# A minibinder against thioredoxin domain-containing protein 17

A methionine, long, flexible and nonpolar, sits with two leucines on a helix near the C-terminus of the target, thioredoxin domain-containing protein 17 from Endopterygota. A neighboring strand and loops complete the site.

Target sequence: MVSNVEIKGFQEFAKYTQNIDPNGPPVFFYFSGEKSADGNSWCPDCVEAEPIVKAYLTELKKSVIFAYVDVGNREYWKDKACPFRTDSRTRLMVIPTIVKWKGVQRLEGEQCTKRELLQMLFEEED

Starting minibinder, 65 residues: NLKKKYKKAFYRIYRKAKKSKDLEKLMDKFYKALDKIPENKEKEAKYLYKKYKFKLLKFIVEQSQ

Backbone model:
């Protein structure tokens, strides 16, 4: 069963990570650019990947938390001082990126559109 | 010996992949990093191994695409 969480901005992300239950389901963060009122992110790669990732998750038989993280607008993201880029827990270089929390596993960019890589990320046991 | 254990485990997966310069660099990076970890730091060696194993498996999947 996939539990969906929506997080907006770095401050919410940081607070969320402080409260993650270490005995709970594994947490995966999907980092994507801010969506406009029409529901589309400014990030074309994120727009492409999101429906693929969500379709994969409907098939997942394992209990996970899927946390959608809105990283902000394009100008905020492109700034080299963006906290999503500089924070040691994320150190993002590209969006979309999927990170398994407290794991070493991540998918970046077009890797997020590859079903075999999604399976490898979401279904790998620690 | 921790280094031998993890190098052997990594190599068993590595040998299945179609070789390339990038893949050889990945193995070299793993072996060099692992060699720097003291024998009494098993948690660090395991963490390093899991990190590089995931990278290696991604290479293998991407080769078949």
């Amino acid at each position: 069963m996939v539990s969906n969480v929506e997080i907006k901005g770095f401050q919410e992300f940081a607070k969320y990570t402080q409260n993650i239950d270490p005995n709970g389901p594994p947490v995966f963060f999907y980092f994507s650019g801010e969506k406009s009122a029409d529901g589309n992110s400014w990030c074309p790669d994120c727009v492409e990947a999101e429906p693929i990732v969500k379709a994969y998750l409907t098939e997942l038989k394992k209990s996970v938390i899927f946390a959608y993280v809105d990283v902000g607008n394009r100008e905020y993201w492109k700034d080299k001082a963006c906290p999503f880029r500089t924070d040691s827990r994320t150190r993002l270089m590209v969006i979309p990126t999927i990170v398994k929390w407290k794991g070493v596993q991540r998918l970046e960019g077009e890797q997020c559109t590859k079903r075999e890589l999604l399976q490898m990320l979401f279904e790998e046991e620690d | 010996n921790l280094k031998k254990k993890y190098k052997k485990a990594f190599y068993r997966i590595y040998r299945k992949a179609k070789k390339s310069k990038d893949l050889e660099k990945l193995m070299d990076k793993f072996y060099k990093a692992l060699d720097k970890i003291p024998e009494n730091k098993e948690k660090e060696a395991k963490y390093l191994y899991k990190k590089y194993k995931f990278k290696l498996l991604k290479f293998i999947v991407e080769q078949s695409q």

Every structure and binding effect described here is computed, not measured. Each mutant is made from, and compared with, the best design so far, called the parent.

## The Val104 loop and the Arg106 strand

The modeled complex suggests that Lys51→Thr and Phe54→Trp, both in binder helix 3, greatly tighten binding. The starting design has no reliable placement on the target. Now Thr51 rests against target Val104, while Trp54 lies against Gln105, Arg106, Met120 and Leu121 and hydrogen-bonds to the Arg106 backbone. Tryptophan offers a broader ring than phenylalanine and an NH donor, though this mutant cannot separate the two substitutions. Both are kept.

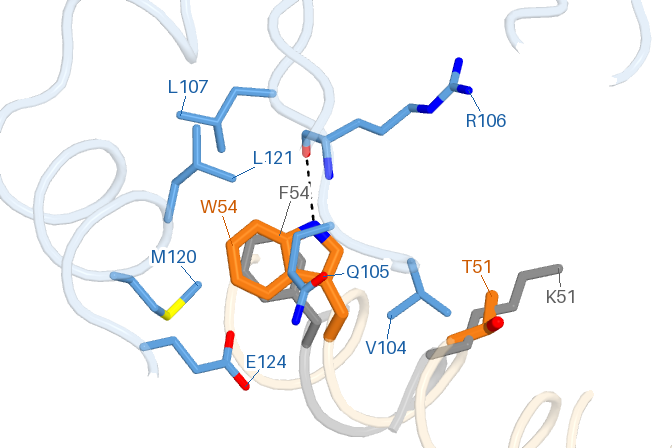
Lys51→Thr and Phe54→Trp near target Val104, Arg106 and Met120, with old side chains gray, new ones orange and target residues blue. Throughout, dashed lines are the polar contacts of just the one model drawn; a bond that most other predictions lack is treated as absent in the text.

## Helix 3 along Val104, Gln111 and Met120

Glu62→Lys likely makes the binder looser than the parent, by prediction. The glutamate hydrogen-bonds to target Gln111 and leans on Leu117, whereas lysine only grazes Glu110. Binder Thr51 also loses Val104. A hydrogen-bond acceptor may suit this spot better than an amine, and Glu62 stays.

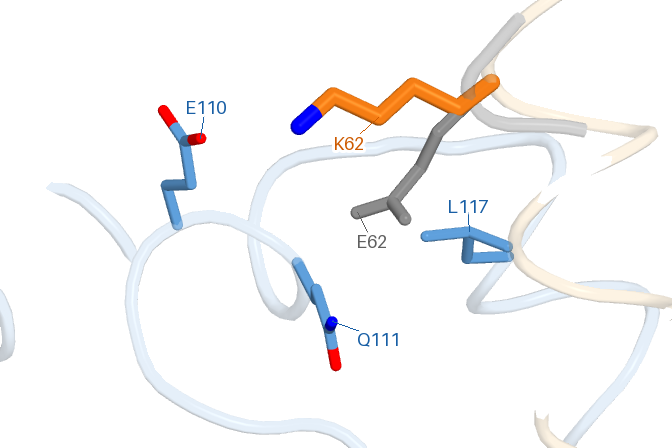
Glu62→Lys with target Glu110, Gln111 and Leu117.

The binder with Lys50→Asp is expected to bind about as avidly as the parent. Either side chain touches target Val104, which has no charge to favor one over the other. Binder Lys58 gains packing against target Gln111 and binder Gln65 a hydrogen bond to Glu116, without evident benefit. The parent is unchanged.

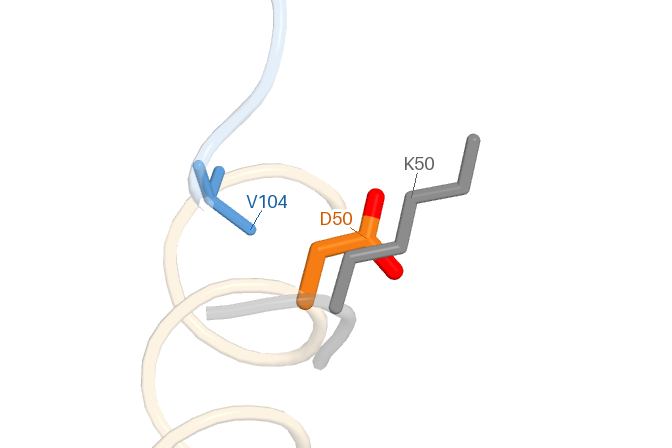
Lys50→Asp beside target Val104.

The mutant with Lys50→Glu and Lys58→Tyr, modeled with the target, is seemingly a far weaker binder. In the parent, Lys50 touches target Val104, while Lys58 lies across Leu117 and Met120 and hydrogen-bonds to Gln111 and the Arg106 backbone. The mutant cannot be placed with confidence. Since position 50 tolerates aspartate, the bulky tyrosine is the likelier cause, but neither change is isolated. Both are dropped.

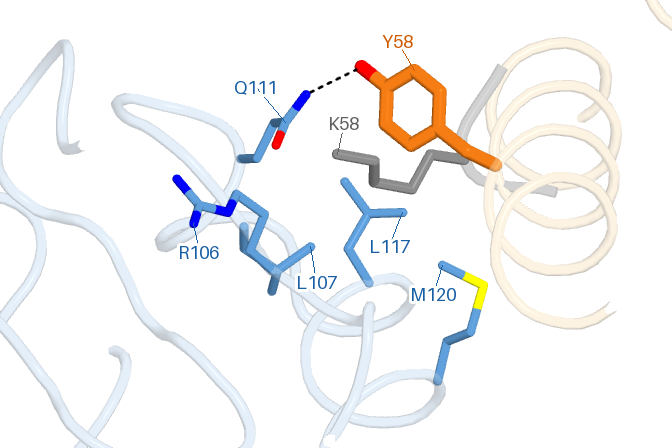
Lys58→Tyr with target Arg106, Gln111, Leu117 and Met120.

The model suggests that Leu57→Lys tightens binding relative to the parent. Both side chains contact target Met120, and binder Gln65 gains a hydrogen bond to target Glu116. Lysine's methylenes can plausibly do the leucine's packing, while its charged tip suits the solvent and the target's acidic tail. Lys57 is carried forward.

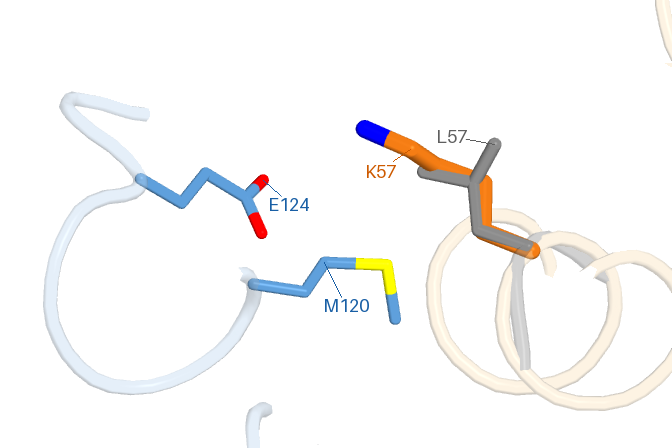
Leu57→Lys with target Met120 and Glu124.

Thr51→Ala with Val61→Ile likely leaves predicted binding neither tighter nor looser. Alanine still reaches target Val104. Isoleucine keeps valine's contacts with target Glu116 and Leu117 and adds Met120, but binder Glu62 slips off Leu117. Gain and loss may cancel, and the parent stays.

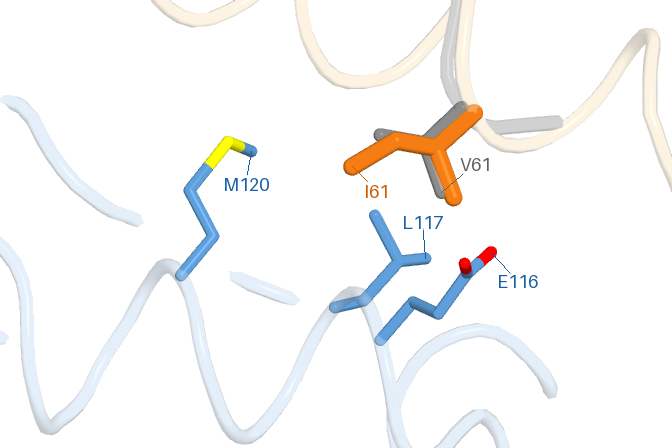
Val61→Ile with target Glu116, Leu117 and Met120.

With Arg15→Lys, Lys21→Pro and Val61→Ile, the binder should, by computation, bind as avidly as the parent. Positions 15 and 21, in binder helices 1 and 2, have no lasting target contact before or after. Ile61 again reaches target Met120, so an added contact need not mean a better design. None is kept.

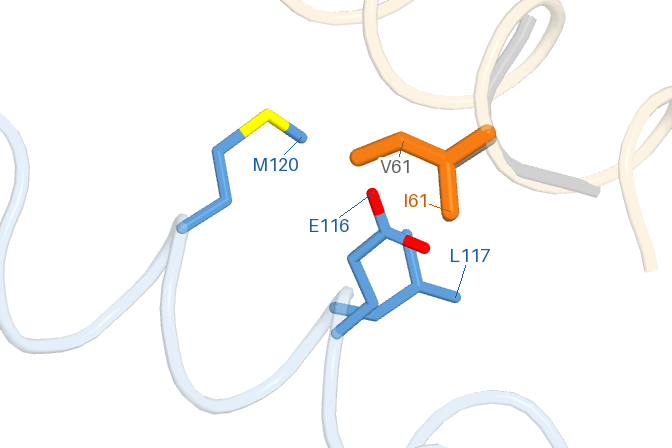
Val61→Ile in this mutant, beside target Glu116, Leu117 and Met120.

The Lys58→Arg mutant, modeled in complex, seems no different as a binder. Arginine preserves lysine's hydrogen bonds and packing, and adds contact with target Leu107 and a salt bridge to Glu108. Binder Glu62 also settles against target Gln111. The cost of desolvating and ordering a long charged side chain may offset these additions. The parent retains lysine.

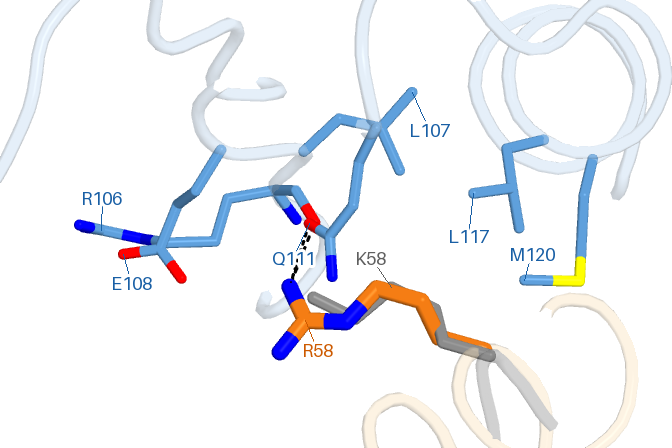
Lys58→Arg with target Arg106, Leu107, Glu108 and Gln111.

## The binder loop and the Val104 edge

The modeled complex suggests that Asn40→Ser leaves binding essentially unchanged. Neither residue at this binder loop position engages the target steadily. The hydrogen bond from binder Gln65 to target Glu116 disappears at no apparent cost, so it probably contributes little. The parent stays.

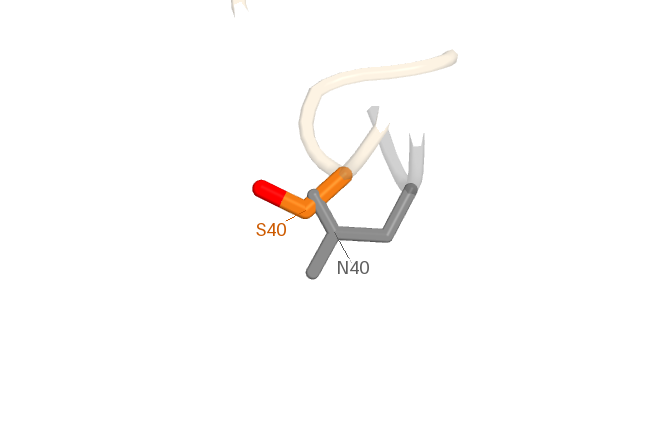
Asn40→Ser, with no target residue near enough to draw.

Thr51→Lys is predicted to make the binder neither tighter nor looser. The restored lysine touches target Val104 as threonine does, although binder Glu62 loses Leu117 and binder Gln65 loses Glu116. Because undoing this half of the first mutant costs so little, Trp54 probably accounts for most of that early gain. Thr51 remains.

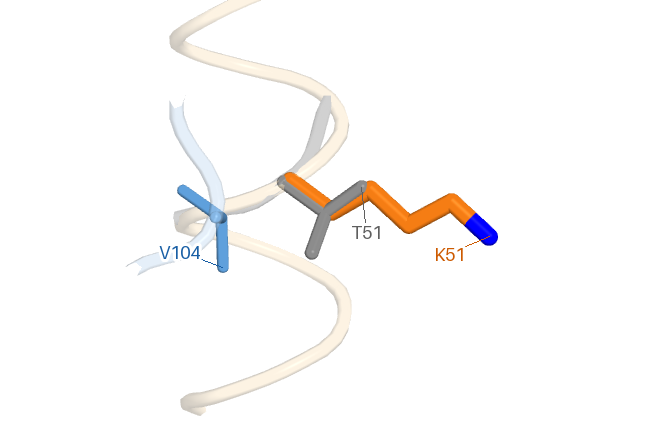
Thr51→Lys beside target Val104.

## Helix 3 opposite Leu117 and Met120

The binder with Lys50→Met, Lys58→Met and Gln65→Ala is expected to bind less avidly than the parent. Met50 keeps target Val104, and Met58 keeps Leu117 and Met120 but gives up lysine's hydrogen bonds to Arg106 and Gln111. Ala65 loses the bond to target Glu116, and binder Glu62 its bond to Gln111. The combined loss of polar contacts may explain the decline, with no single substitution to blame. The mutant is discarded.

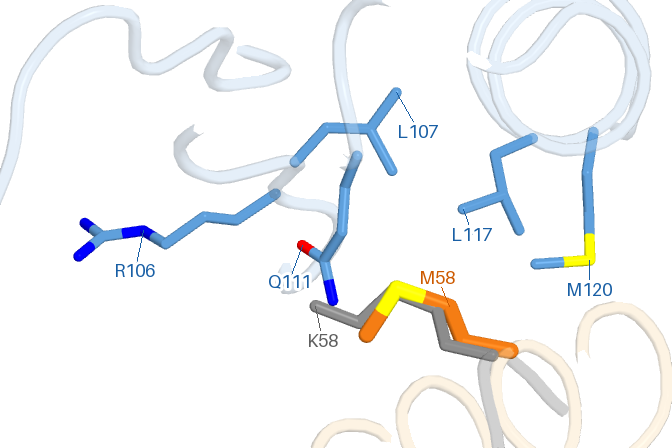
Lys58→Met with target Arg106, Gln111, Leu117 and Met120.

Modeled with the target, the mutant carrying Lys50→Met, Lys57→Leu and Glu62→Pro appears a much weaker binder. Pro62 loses target Gln111 and Leu117, and the binder shifts. Leu57 still touches Met120, but Met50, Lys53 and Trp54 now engage target Glu124, and Trp54 also meets Leu107. Binder positions 50 and 51 leave Val104, and Trp54 and Lys58 lose their bonds to the Arg106 backbone. Proline may distort the helix, and Leu57 reverses an earlier gain. None is kept.

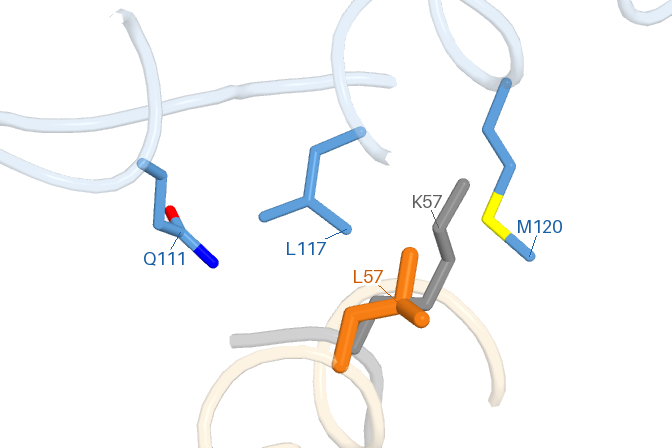
Lys57→Leu near target Gln111, Leu117 and Met120, with the old binder laid onto the new pose.

The model suggests that Lys55→Ile greatly loosens binding. Binder Lys55 has no stable target contact, yet the mutant has no dependable docked position, so the contacts do not explain the result. An effect on the binder's own fold is possible. Lys55 stays.

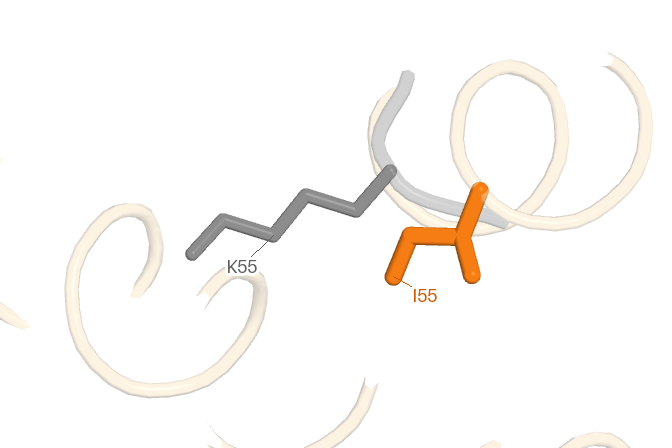
Lys55→Ile, with no target residue within drawing range.

Together, Lys5→Arg, Asn40→Ser and Lys58→Val likely make a tighter binder in the model. Binder positions 5, in helix 1, and 40 remain out of steady contact. Val58 keeps target Leu117 and Met120 while surrendering lysine's contacts with Arg106 and Gln111. Binder Glu62 loses Leu117 but still bonds to Gln111. A compact nonpolar group may cover this patch more cheaply than a flexible, charged one. Ser40 alone is neutral, but Arg5 and Val58 are not separated, so the credit is uncertain. All three are carried forward.

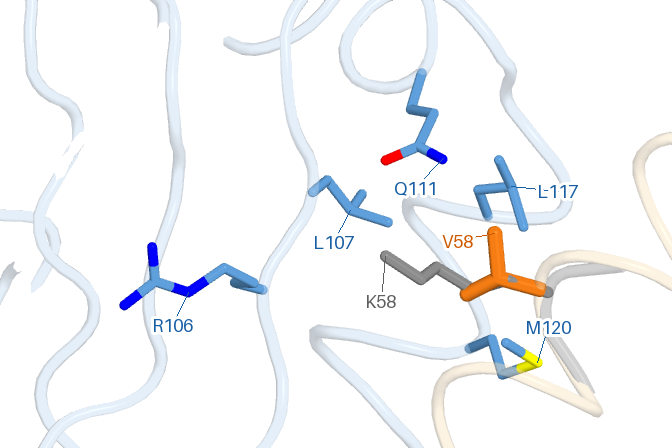
Lys58→Val with target Arg106, Gln111, Leu117 and Met120.

## Around target Glu116 and Leu117

With Ala17→Gly, Lys43→Ala and Ser64→Asn, the binder should bind far less avidly than the parent, by prediction. Binder positions 17 and 43 make no sustained contact in either form, and Asn64 loses only serine's glancing touch on target Glu116. That hardly explains so large a drop, though glycine might loosen the loop after helix 1. The parent stays.

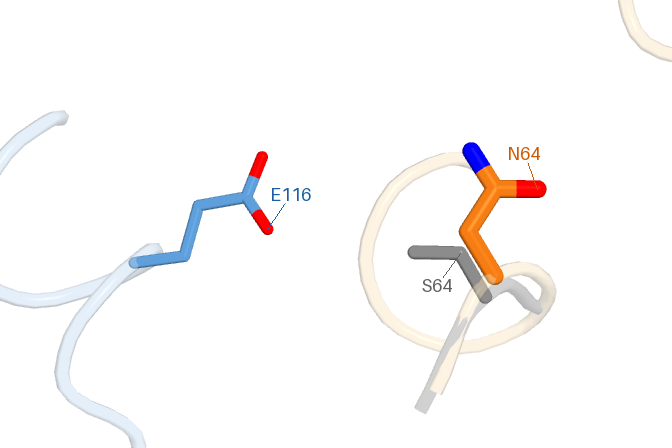
Ser64→Asn beside target Glu116.

The Val58→Pro mutant, as modeled, is seemingly a far weaker binder. Valine sits on target Leu117 and Met120, while with proline no trustworthy complex emerges. Proline lacks a backbone NH and probably disrupts helix 3 in the middle of its binding face. Val58 is retained.

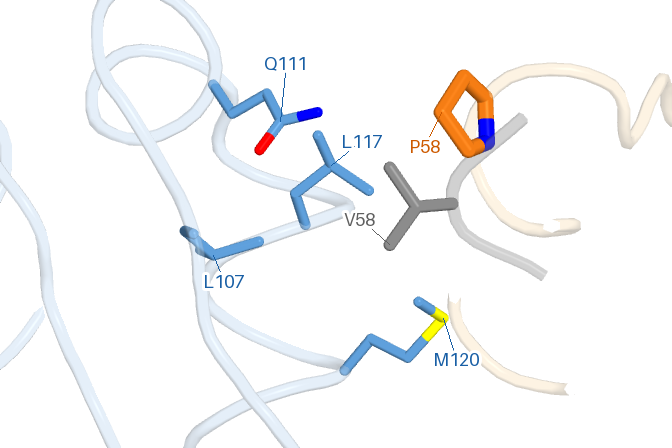
Val58→Pro laid onto the earlier design's pose, near target Leu107, Gln111, Leu117 and Met120.

The modeled complex suggests that Val61→Ile, now on its own, loosens binding. Isoleucine once more adds target Met120 to Glu116 and Leu117, so the contacts show no obvious defect. Its earlier neutral appearances come with Lys58 and with companion substitutions, and either difference could matter. Val61 stays.

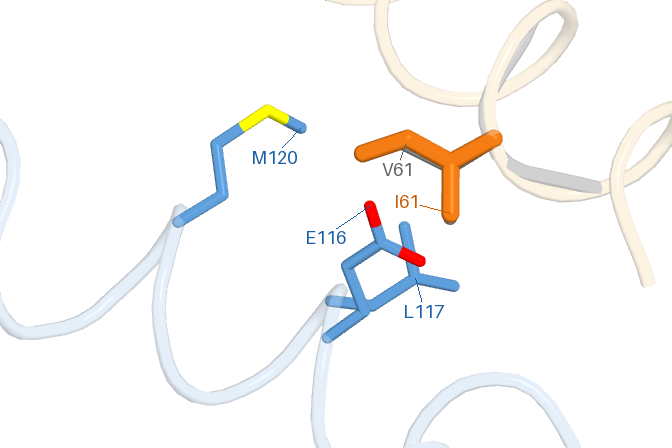
Val61→Ile alone, with target Glu116, Leu117 and Met120.

Val58→Ala, Val61→Ser and Glu62→Gln are predicted to make the binder much looser. Ala58 only brushes target Gln111, Leu117 and Met120, and Ser61 scarcely reaches Glu116 and Leu117. Gln62 preserves the hydrogen bond to Gln111 and adds contact with Leu117. Thinner nonpolar packing at 58 and 61 is therefore the likeliest explanation. The mutant is dropped.

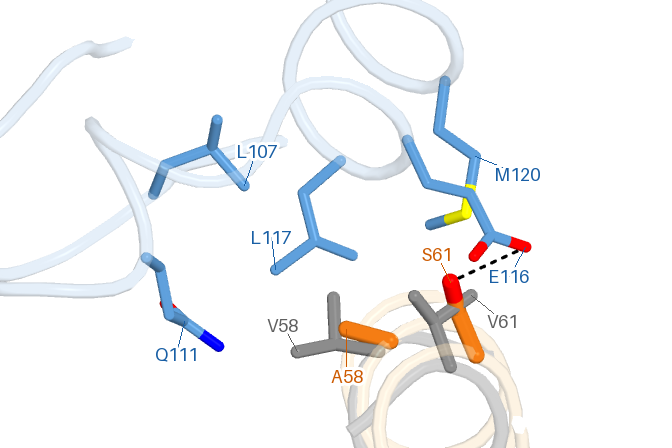
Val58→Ala and Val61→Ser with target Gln111, Glu116, Leu117 and Met120.

## The rim at Val104, Gln111 and Glu124

The binder with Tyr47→Val, Lys57→Gln and Glu62→Gly is expected to bind far less avidly than the parent. Val47 hardly reaches target Val104, where the tyrosine rests. Gln57 keeps Met120 but lacks the salt bridge that Lys57 makes to target Glu124 in this parent. Gly62 loses the bond to Gln111 and merely skims Leu117. Binder Val58 gains contact with Gln111, apparently too little to offset these losses, whose separate costs are unknown. None is kept.

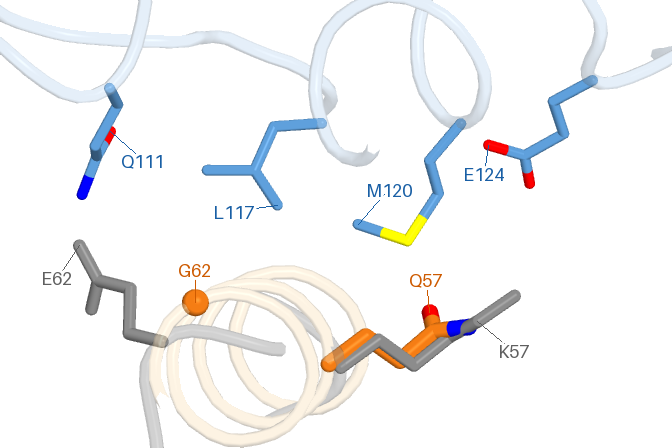
Lys57→Gln and Glu62→Gly with target Gln111, Leu117, Met120 and Glu124.

## The whole interface

The best design carries Lys5→Arg, Asn40→Ser, Lys51→Thr, Phe54→Trp, Leu57→Lys and Lys58→Val. It is predicted to bind far better than the start, through a confidently modeled interface on helix 3.

Final sequence: NLKKRYKKAFYRIYRKAKKSKDLEKLMDKFYKALDKIPESKEKEAKYLYKTYKWKLKVFIVEQSQ

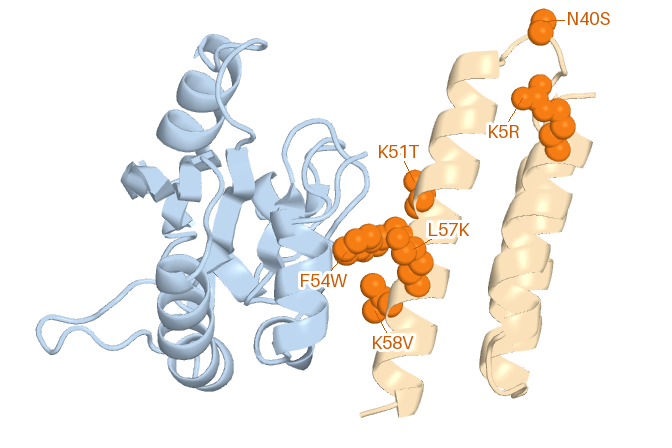
The final complex, target pale blue and binder pale orange, with side chains that differ from the start as orange spheres.

The predictions favor an unbroken binder helix anchored by tryptophan at 54, which spans target Gln105 to Leu107, Met120 and Leu121 and hydrogen-bonds to the Arg106 backbone. Compact nonpolar side chains, valine at both 58 and 61, suit the patch around target Leu117. At its border, the models prefer lysine at 57, lying on Met120 and pairing with Glu124, and glutamate at 62, accepting a hydrogen bond from Gln111. Binder Tyr47 covers Val104 alongside positions 50 and 51, which tolerate varied side chains.

The predictions argue against proline in the binding helix, lysine at 62, isoleucine at 55, and isoleucine at 61 beside Val58. Less certainly, since they come with other changes, tyrosine at 58 and smaller side chains at 47, 58, 61 and 62 are also best avoided. Extra contacts alone do not ensure stronger predicted binding, and residues outside the interface are not always free to change.